The target is a bacterial DUF6429 domain-containing protein, possibly just one domain of it, and the binder is a 119-residue nanobody.

Target sequence: MDKIKDEDSVQISNAKIDAKDALEELTLMLLYLTRFYFDNYCKKENIFSSWKSYDFDTLNKLDDADFIIQSRRSYKIKSVTLTDSGVEKARELLAKYGIEEKTQS

Starting nanobody: QVKLQESGGGLVQPGESLTLSCAVSVRDFKYYELGWYRQAPGKQREMVASILPHGYTDYLDSVKGRFTVSRDNTKNTVKLQMNSLKPEDTAIYYCNAYLSHGRKEYDYWGQGTQVTVSS

Predicted starting complex, target first:
């Protein structure tokens, strides 16, 4: 592959995913990896939350895909809820990228 | 069919307490934002208290410290404990359940229950 003379551009001849799709996958994995339970009730009910410090358009796409739930007062509420499908997809993505969650016995 | 049924309203003296309860017949109740709104005659409906799936609560400033919202996901209920009631709290109180999931929006309202605090 010849290098492009544009100094701001790098091309990868064997790319598997474009940057926009990667942003969505990486963001979902970040939400999952930083997930928490607010209290023992949420833990008992398996309600995962995560802080939203990411691009709004990306979060909206994850919401559209049913991976997260956002509050109607999203301008005020700093967290999102992970759905069961969001958790499942995140675990699939972790495996795809070779990221191992810590396993305790 | 979704139903929200409020109960616990009534006529009370200033300084007394009431507990409002709302039974919410939805699937996946634990994911709903729940809340209580009120409307006095001639006024716009206003949020009184809300509770998110993870238990975060928010209150109208004038009721903070007197009112407490809570939820029970096993009974599909949301409650409003109203202490130190004032004549200004007189209104119809409405239960609300809200969920935006994917491209679908679910926004359900009860018929309301009257709370009257005598002056």
């Amino acid at each position: 592959m010849d290098k492009i003379k544009d100094e701001d551009s790098v091309q990868i001849s064997n790319a598997k995913i474009d940057a926009k799709d990667a942003l969505e996958e990486l963001t979902l994995m970040l939400l999952y990896l930083t997930r928490f339970y607010f209290d023992n009730y949420c833990k008992k009910e398996n309600i995962f939350s995560s802080w939203k410090s990411y691009d709004f358009d990306t979060l909206n796409k994850l919401d559209d895909a049913d991976f997260i739930i956002q509050s109607r007062r999203s301008y005020k509420i700093k967290s999102v809820t992970l759905t069961d499908s969001g958790v499942e997809k995140a675990r699939e993505l972790l495996a795809k990228y070779g990221i191992e969650e810590k396993t305790q016995s | 069919q979704v139903k929200l049924q409020e109960s616990g309203g009534g006529l009370v003296q200033p300084g007394e307490s009431l507990t409002l309860s709302c039974a919410v017949s939805v699937r996946d109740f634990k994911y709903y934002e729940l809340g209580w709104y009120r409307q006095a005659p001639g006024k716009q409906r206003e949020m009184v208290a809300s509770i998110l799936p993870h238990g975060y609560t928010d209150y109208l400033d004038s009721v903070k410290g007197r009112f407490t919202v809570s939820r029970d996901n096993t009974k599909n209920t949301v409650k409003l404990q109203m202490n130190s009631l004032k004549p200004e709290d007189t209104a119809i109180y409405y239960c609300n359940a809200y969920l935006s999931h994917g491209r679908k929006e679910y926004d359900y309202w009860g018929q309301g229950t009257q709370v009257t605090v005598s002056s």

The site on the target combines helix residues (Y41, C42, D63, D64, K76), strand residues (S79, T81) and loops that include F38, I47, D66, I69, S71, R72, R73 and I77. Both chains are numbered sequentially, without an antibody scheme. Nothing here is measured: all structures and binding effects are computed predictions. Each mutant is built on and compared with the reference, the best design so far.

## Y56K/D107N

Binder Y56 in CDR2 rests on target I77, and D107 in CDR3 forms a salt bridge with target R72. Predicted outcome: loss of affinity. The mutant cannot be placed reliably. Losing a hydrophobic contact or a charge pair could each be responsible.

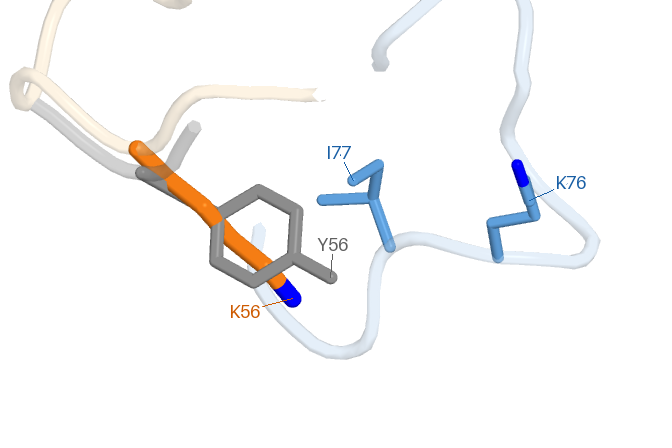
Y56K beside target K76 and I77, with the old side chain gray, the new one orange and target residues blue. In every panel, a dashed line is a polar contact in that particular model; the text follows the consensus of the predictions, so the two can differ.

## Y31R/P53E

Binder Y31 in CDR1 lies against target I69 and T81, while P53 in CDR2 only grazes target I47 and T81. Here Y31R/P53E lowers predicted binding. No dependable pose emerges. Two new charges may suit this largely nonpolar patch poorly, though their effects cannot be separated.

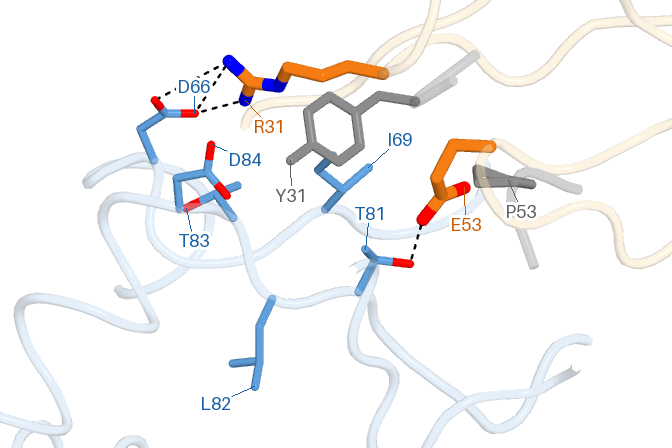
Y31R/P53E with target residues including I69 and T81.

## S50K/Y98D

Binder S50 in CDR2 hydrogen-bonds to target R73, and Y98 in CDR3 leans on target R72. Should the binder carry S50K/Y98D, its affinity is expected to fall. The binding geometry becomes uncertain. Lysine may be repelled by R73, and aspartate lacks a ring to lay against R72.

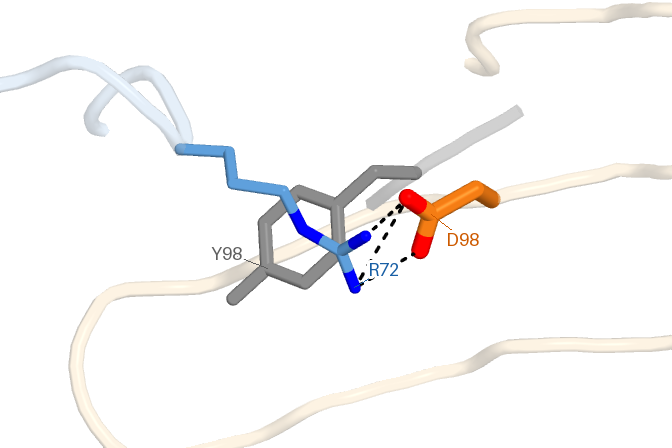
Y98D beside target R72.

## Y31F

This swap removes the hydroxyl from binder Y31, which touches target I69 and T81. Predicted outcome: essentially no change in affinity. Phenylalanine keeps both contacts, suggesting that the hydroxyl is dispensable. The reference retains tyrosine.

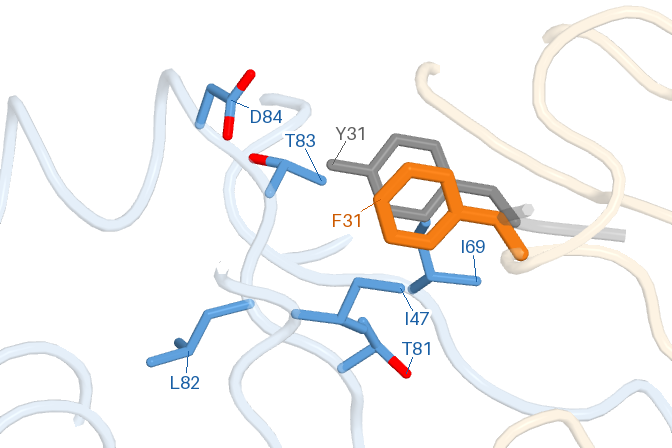
Y31F among target residues including I47, I69 and T81.

## N96D

Binder N96 in CDR3 hydrogen-bonds to target R72. Here N96D keeps predicted binding about steady and is not adopted. Aspartate makes a salt bridge instead, but binder E33 and D107 already pair with R72, so a third acid may add little.

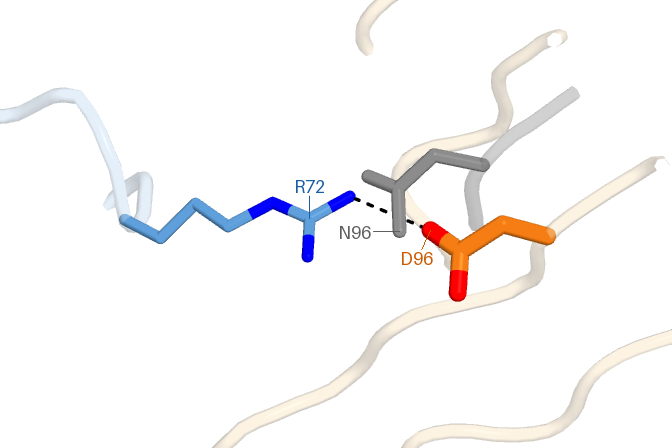
N96D beside target R72.

## Y98F

Binder Y98 sits against target R72. Should the binder carry Y98F, its modelled affinity holds roughly steady. Phenylalanine keeps the contact, which probably depends on the ring rather than the hydroxyl. The starting design remains the reference.

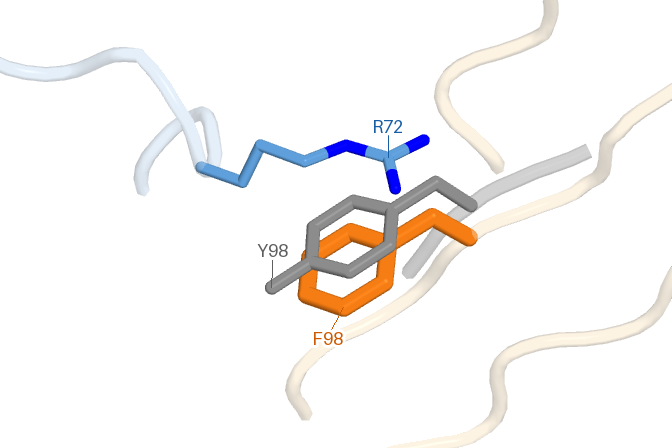
Y98F beside target R72.

## H101R

Binder H101 in CDR3 touches target D66, I69 and T83. Predicted outcome: a large gain of affinity, making this mutant the reference. Arginine forms a salt bridge with D66 and stays against I69, although the T83 contact and a hydrogen bond from the binder's G102 backbone to D66 disappear. Its long, positively charged side chain likely suits an acid lying next to a hydrophobic residue.

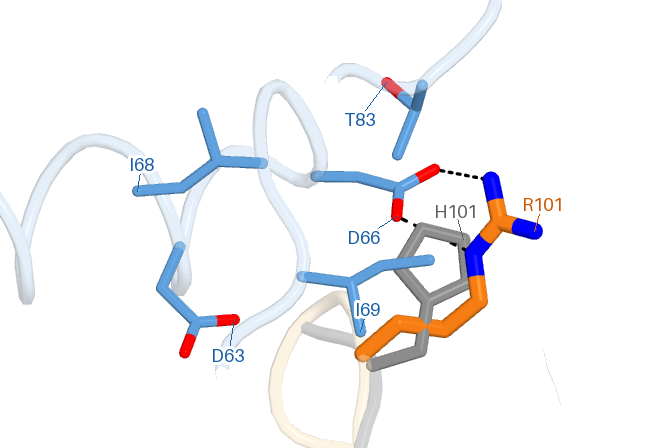
H101R with target residues including D66, I69 and T83.

## K30Y

Binder K30 in CDR1 touches target I47 and hydrogen-bonds to the backbone of target E45. Here K30Y raises predicted binding and joins H101R in the reference. Tyrosine spreads across target Y41, C42 and I47, and binder H54 gains contact with target I77. The extra nonpolar packing apparently outweighs several losses: the E45 backbone bond, framework N73's hydrogen bond to target Y41 and contact with E45, and binder G102's backbone bond to target D63.

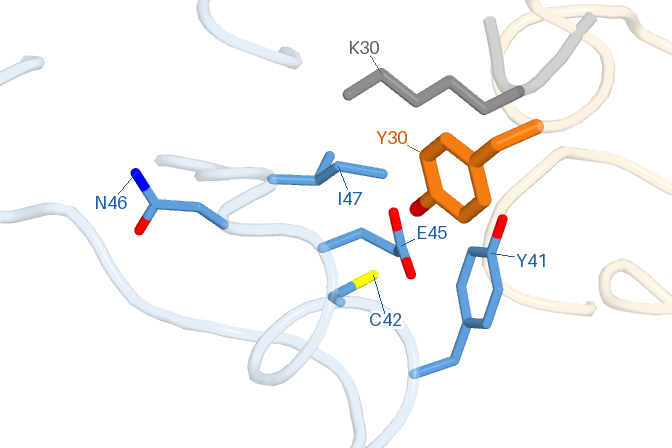
K30Y with target residues including Y41, C42, E45 and I47.

## L99E/G102S

In CDR3, binder L99 rests on target I69, and G102 just brushes target D63, D64 and D66. Should the binder carry L99E/G102S, its affinity is predicted to fall sharply. The complex has no trustworthy pose. Glutamate replaces a hydrophobic contact with negative charge near an acidic patch, and serine may restrict the loop; either could contribute.

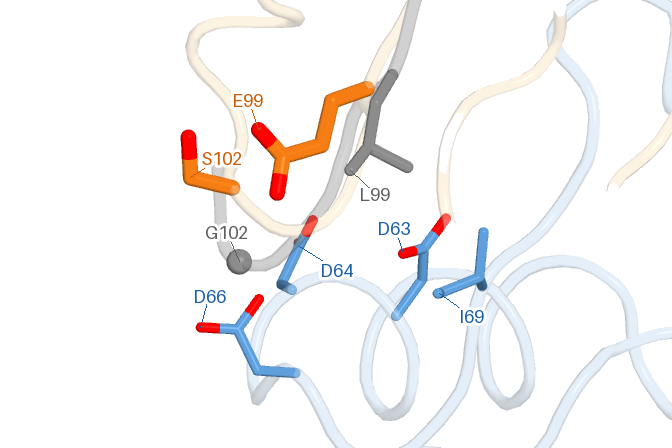
L99E/G102S with target D63, D64, D66 and I69.

## L52Y/N96Q

Binder L52 in CDR2 contacts target I77, and N96 hydrogen-bonds to target R72. Predicted outcome: gain of affinity, and both swaps enter the reference. Y52 reaches target R73 as well as I77, while Q96 hardly meets R72. Binder E33 now nestles against R72, and binder D58 loses its salt bridge to target K76. The broader ring is a plausible cause, but neither swap is tested alone.

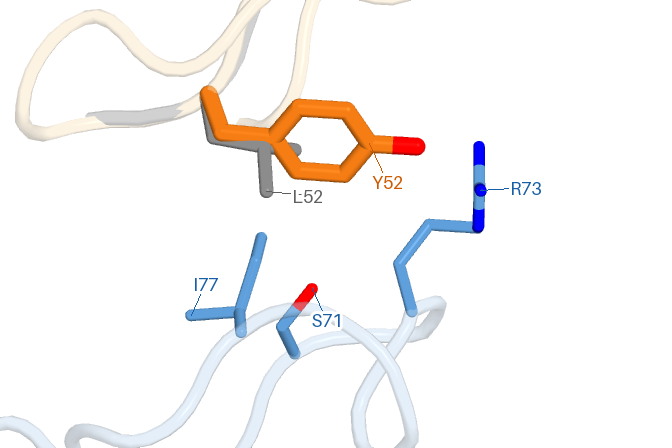
L52Y with target S71, R73 and I77.

## D28N

Binder D28 in CDR1 has no lasting contact with the target. Here D28N leaves predicted binding much as it was and is not kept. Asparagine also stays clear, which probably explains why removing the charge matters little.

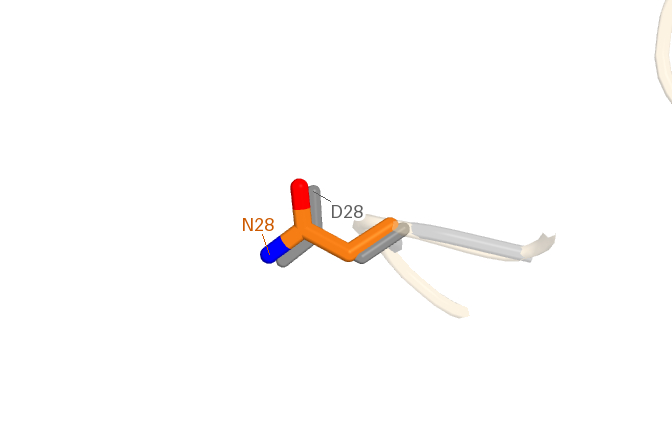
D28N, with no target residue near enough to draw.

## Y30I

Binder Y30 covers target Y41, C42 and I47. Should the binder carry Y30I, its computed affinity falls. Isoleucine keeps Y41 and I47 but misses C42. Binder H54 trades its contact with target I77 for a hydrogen bond to target S49, and binder E33 no longer packs against target R72. Hydrophobicity alone seems unable to replace the ring's reach.

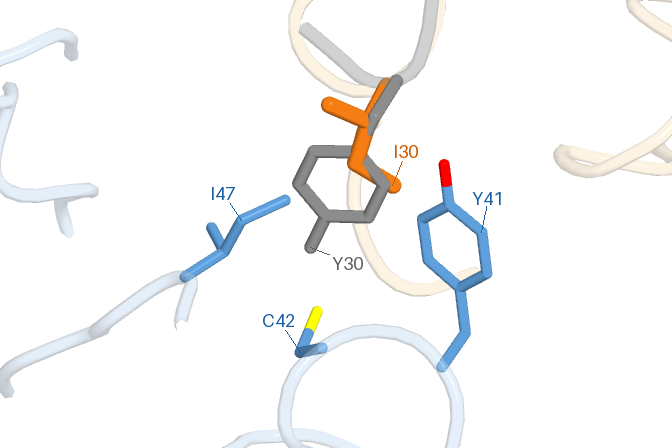
Y30I with target Y41, C42 and I47.

## Y31R/D58E

Binder Y31 lies against target I69 and T81, and D58 in CDR2 now forms a salt bridge with target R73. Predicted outcome: a large loss of affinity. R31 still touches I69 and hydrogen-bonds to T81 and the backbone of target L82. E58 keeps the salt bridge and presses against R73, while binder H54 loses target I77. These contacts do not readily explain the drop. Both mutants containing Y31R fare poorly, which casts suspicion on that swap without isolating it.

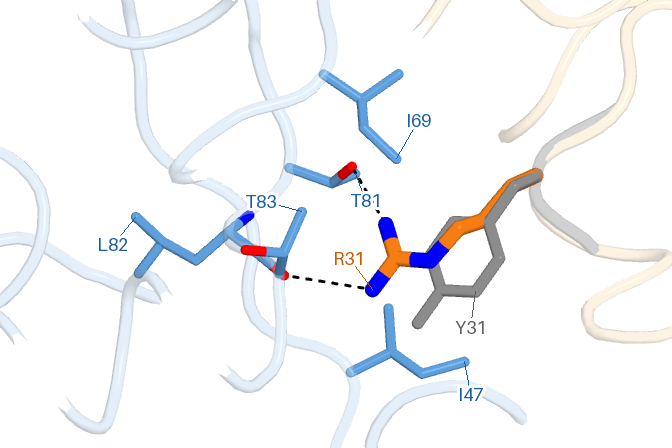
Y31R with target residues including I69, T81 and L82.

## Y30N/Y52Q

Binder Y30 spans target Y41, C42 and I47, while Y52 spans target R73 and I77. Here Y30N/Y52Q greatly lowers predicted binding. The mutant has no reliable placement. Smaller polar amides probably cannot cover these surfaces, although each swap's share is unknown.

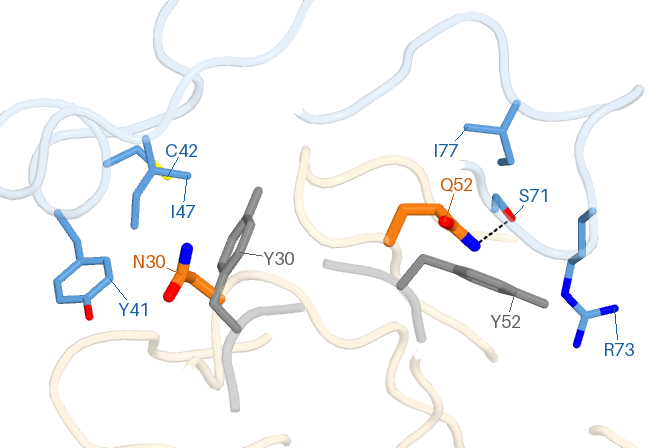
Y30N/Y52Q with target residues including Y41, C42, I47, R73 and I77.

## Y30S

This swap replaces the binder ring that meets target Y41, C42 and I47. Should the binder carry Y30S, its affinity is expected to fall steeply. Serine reaches only Y41, and binder E33 loses its packing against target R72. Tyrosine, isoleucine and serine cover progressively less of the patch and fare progressively worse, suggesting that coverage matters here.

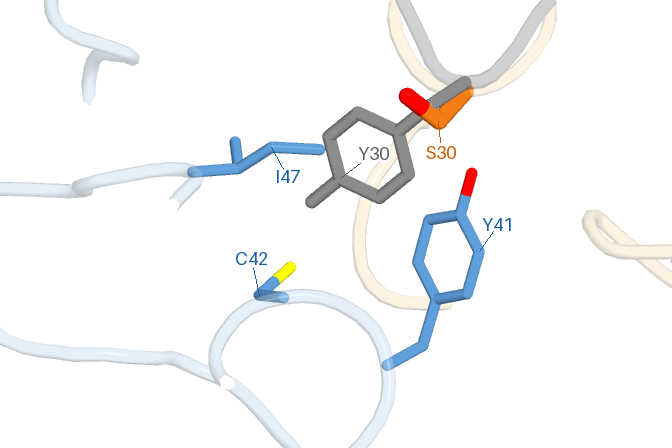
Y30S with target Y41, C42 and I47.

## R103K

Binder R103 in CDR3 touches target D64 and forms a salt bridge with it. Predicted outcome: little change in affinity, so the reference keeps arginine. Lysine stays against D64 without the bridge. That particular bond may contribute little, or a nearby positive charge may be enough.

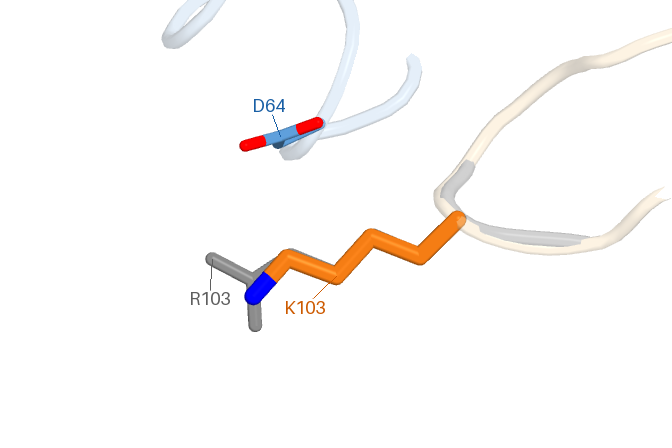
R103K beside target D64.

## Y31D/Y52K

Binder Y31 contacts target I69 and T81, and Y52 contacts target R73 and I77. Here Y31D/Y52K markedly lowers predicted binding. No convincing pose is found. Both rings give way to charges, with aspartate facing nonpolar I69 and lysine facing positive R73, and either mismatch could be responsible.

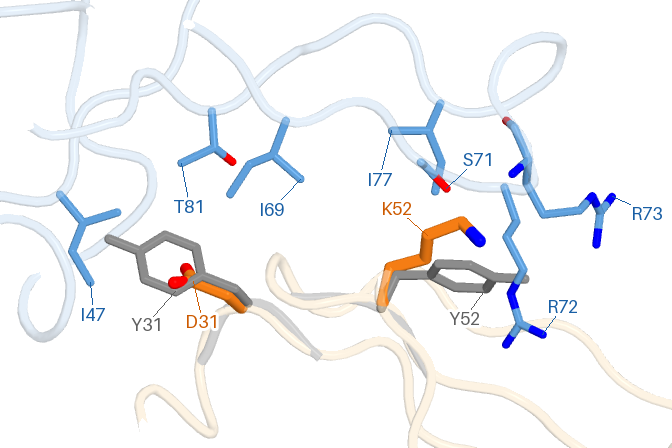
Y31D/Y52K laid onto the reference's pose, with target residues including I69, R73, I77 and T81.

## The resulting design

The best design is K30Y/L52Y/N96Q/H101R. It is predicted to bind far better than the start, with a confidently modelled interface.

Final nanobody: QVKLQESGGGLVQPGESLTLSCAVSVRDFYYYELGWYRQAPGKQREMVASIYPHGYTDYLDSVKGRFTVSRDNTKNTVKLQMNSLKPEDTAIYYCQAYLSRGRKEYDYWGQGTQVTVSS

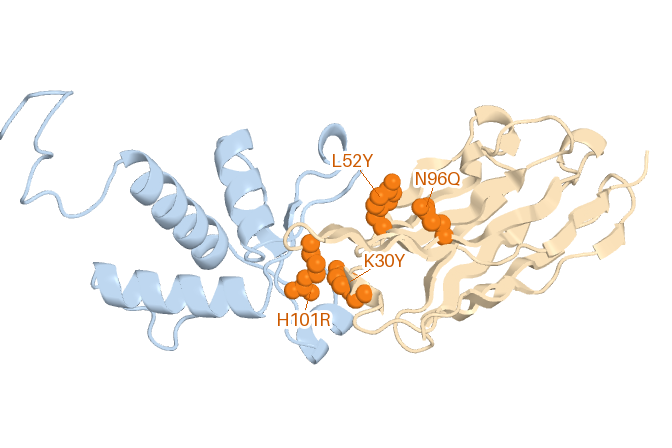
The final complex, with the target pale blue, the binder pale orange and side chains that differ from the start as orange spheres.

## What the target wants

The predictions favor arginine at binder position 101, pairing with target D66 while lying against I69, and tyrosine at binder position 30, covering target Y41, C42 and I47. Single swaps support both choices. Tyrosine at 52, against target R73 and I77, also appears favorable, though it arrives together with Q96.

Binder positions 31, over target I69 and T81, and 98, against target R72, accept either tyrosine or phenylalanine. The modelled interface also uses binder L99 against target I69, H54 against F38 and I77, and Y56 against K76 and I77. Binder acids E33 and D58 pair with target R72 and R73, respectively. Arginine and lysine serve about equally at binder position 103, beside target D64.

The predictions argue against smaller side chains at binder position 30. They also disfavor putting charges in place of the binder's rings or L99, though that evidence comes from paired swaps. An extra salt bridge to target R72 brings no evident gain, and new hydrogen bonds do not guarantee a better design.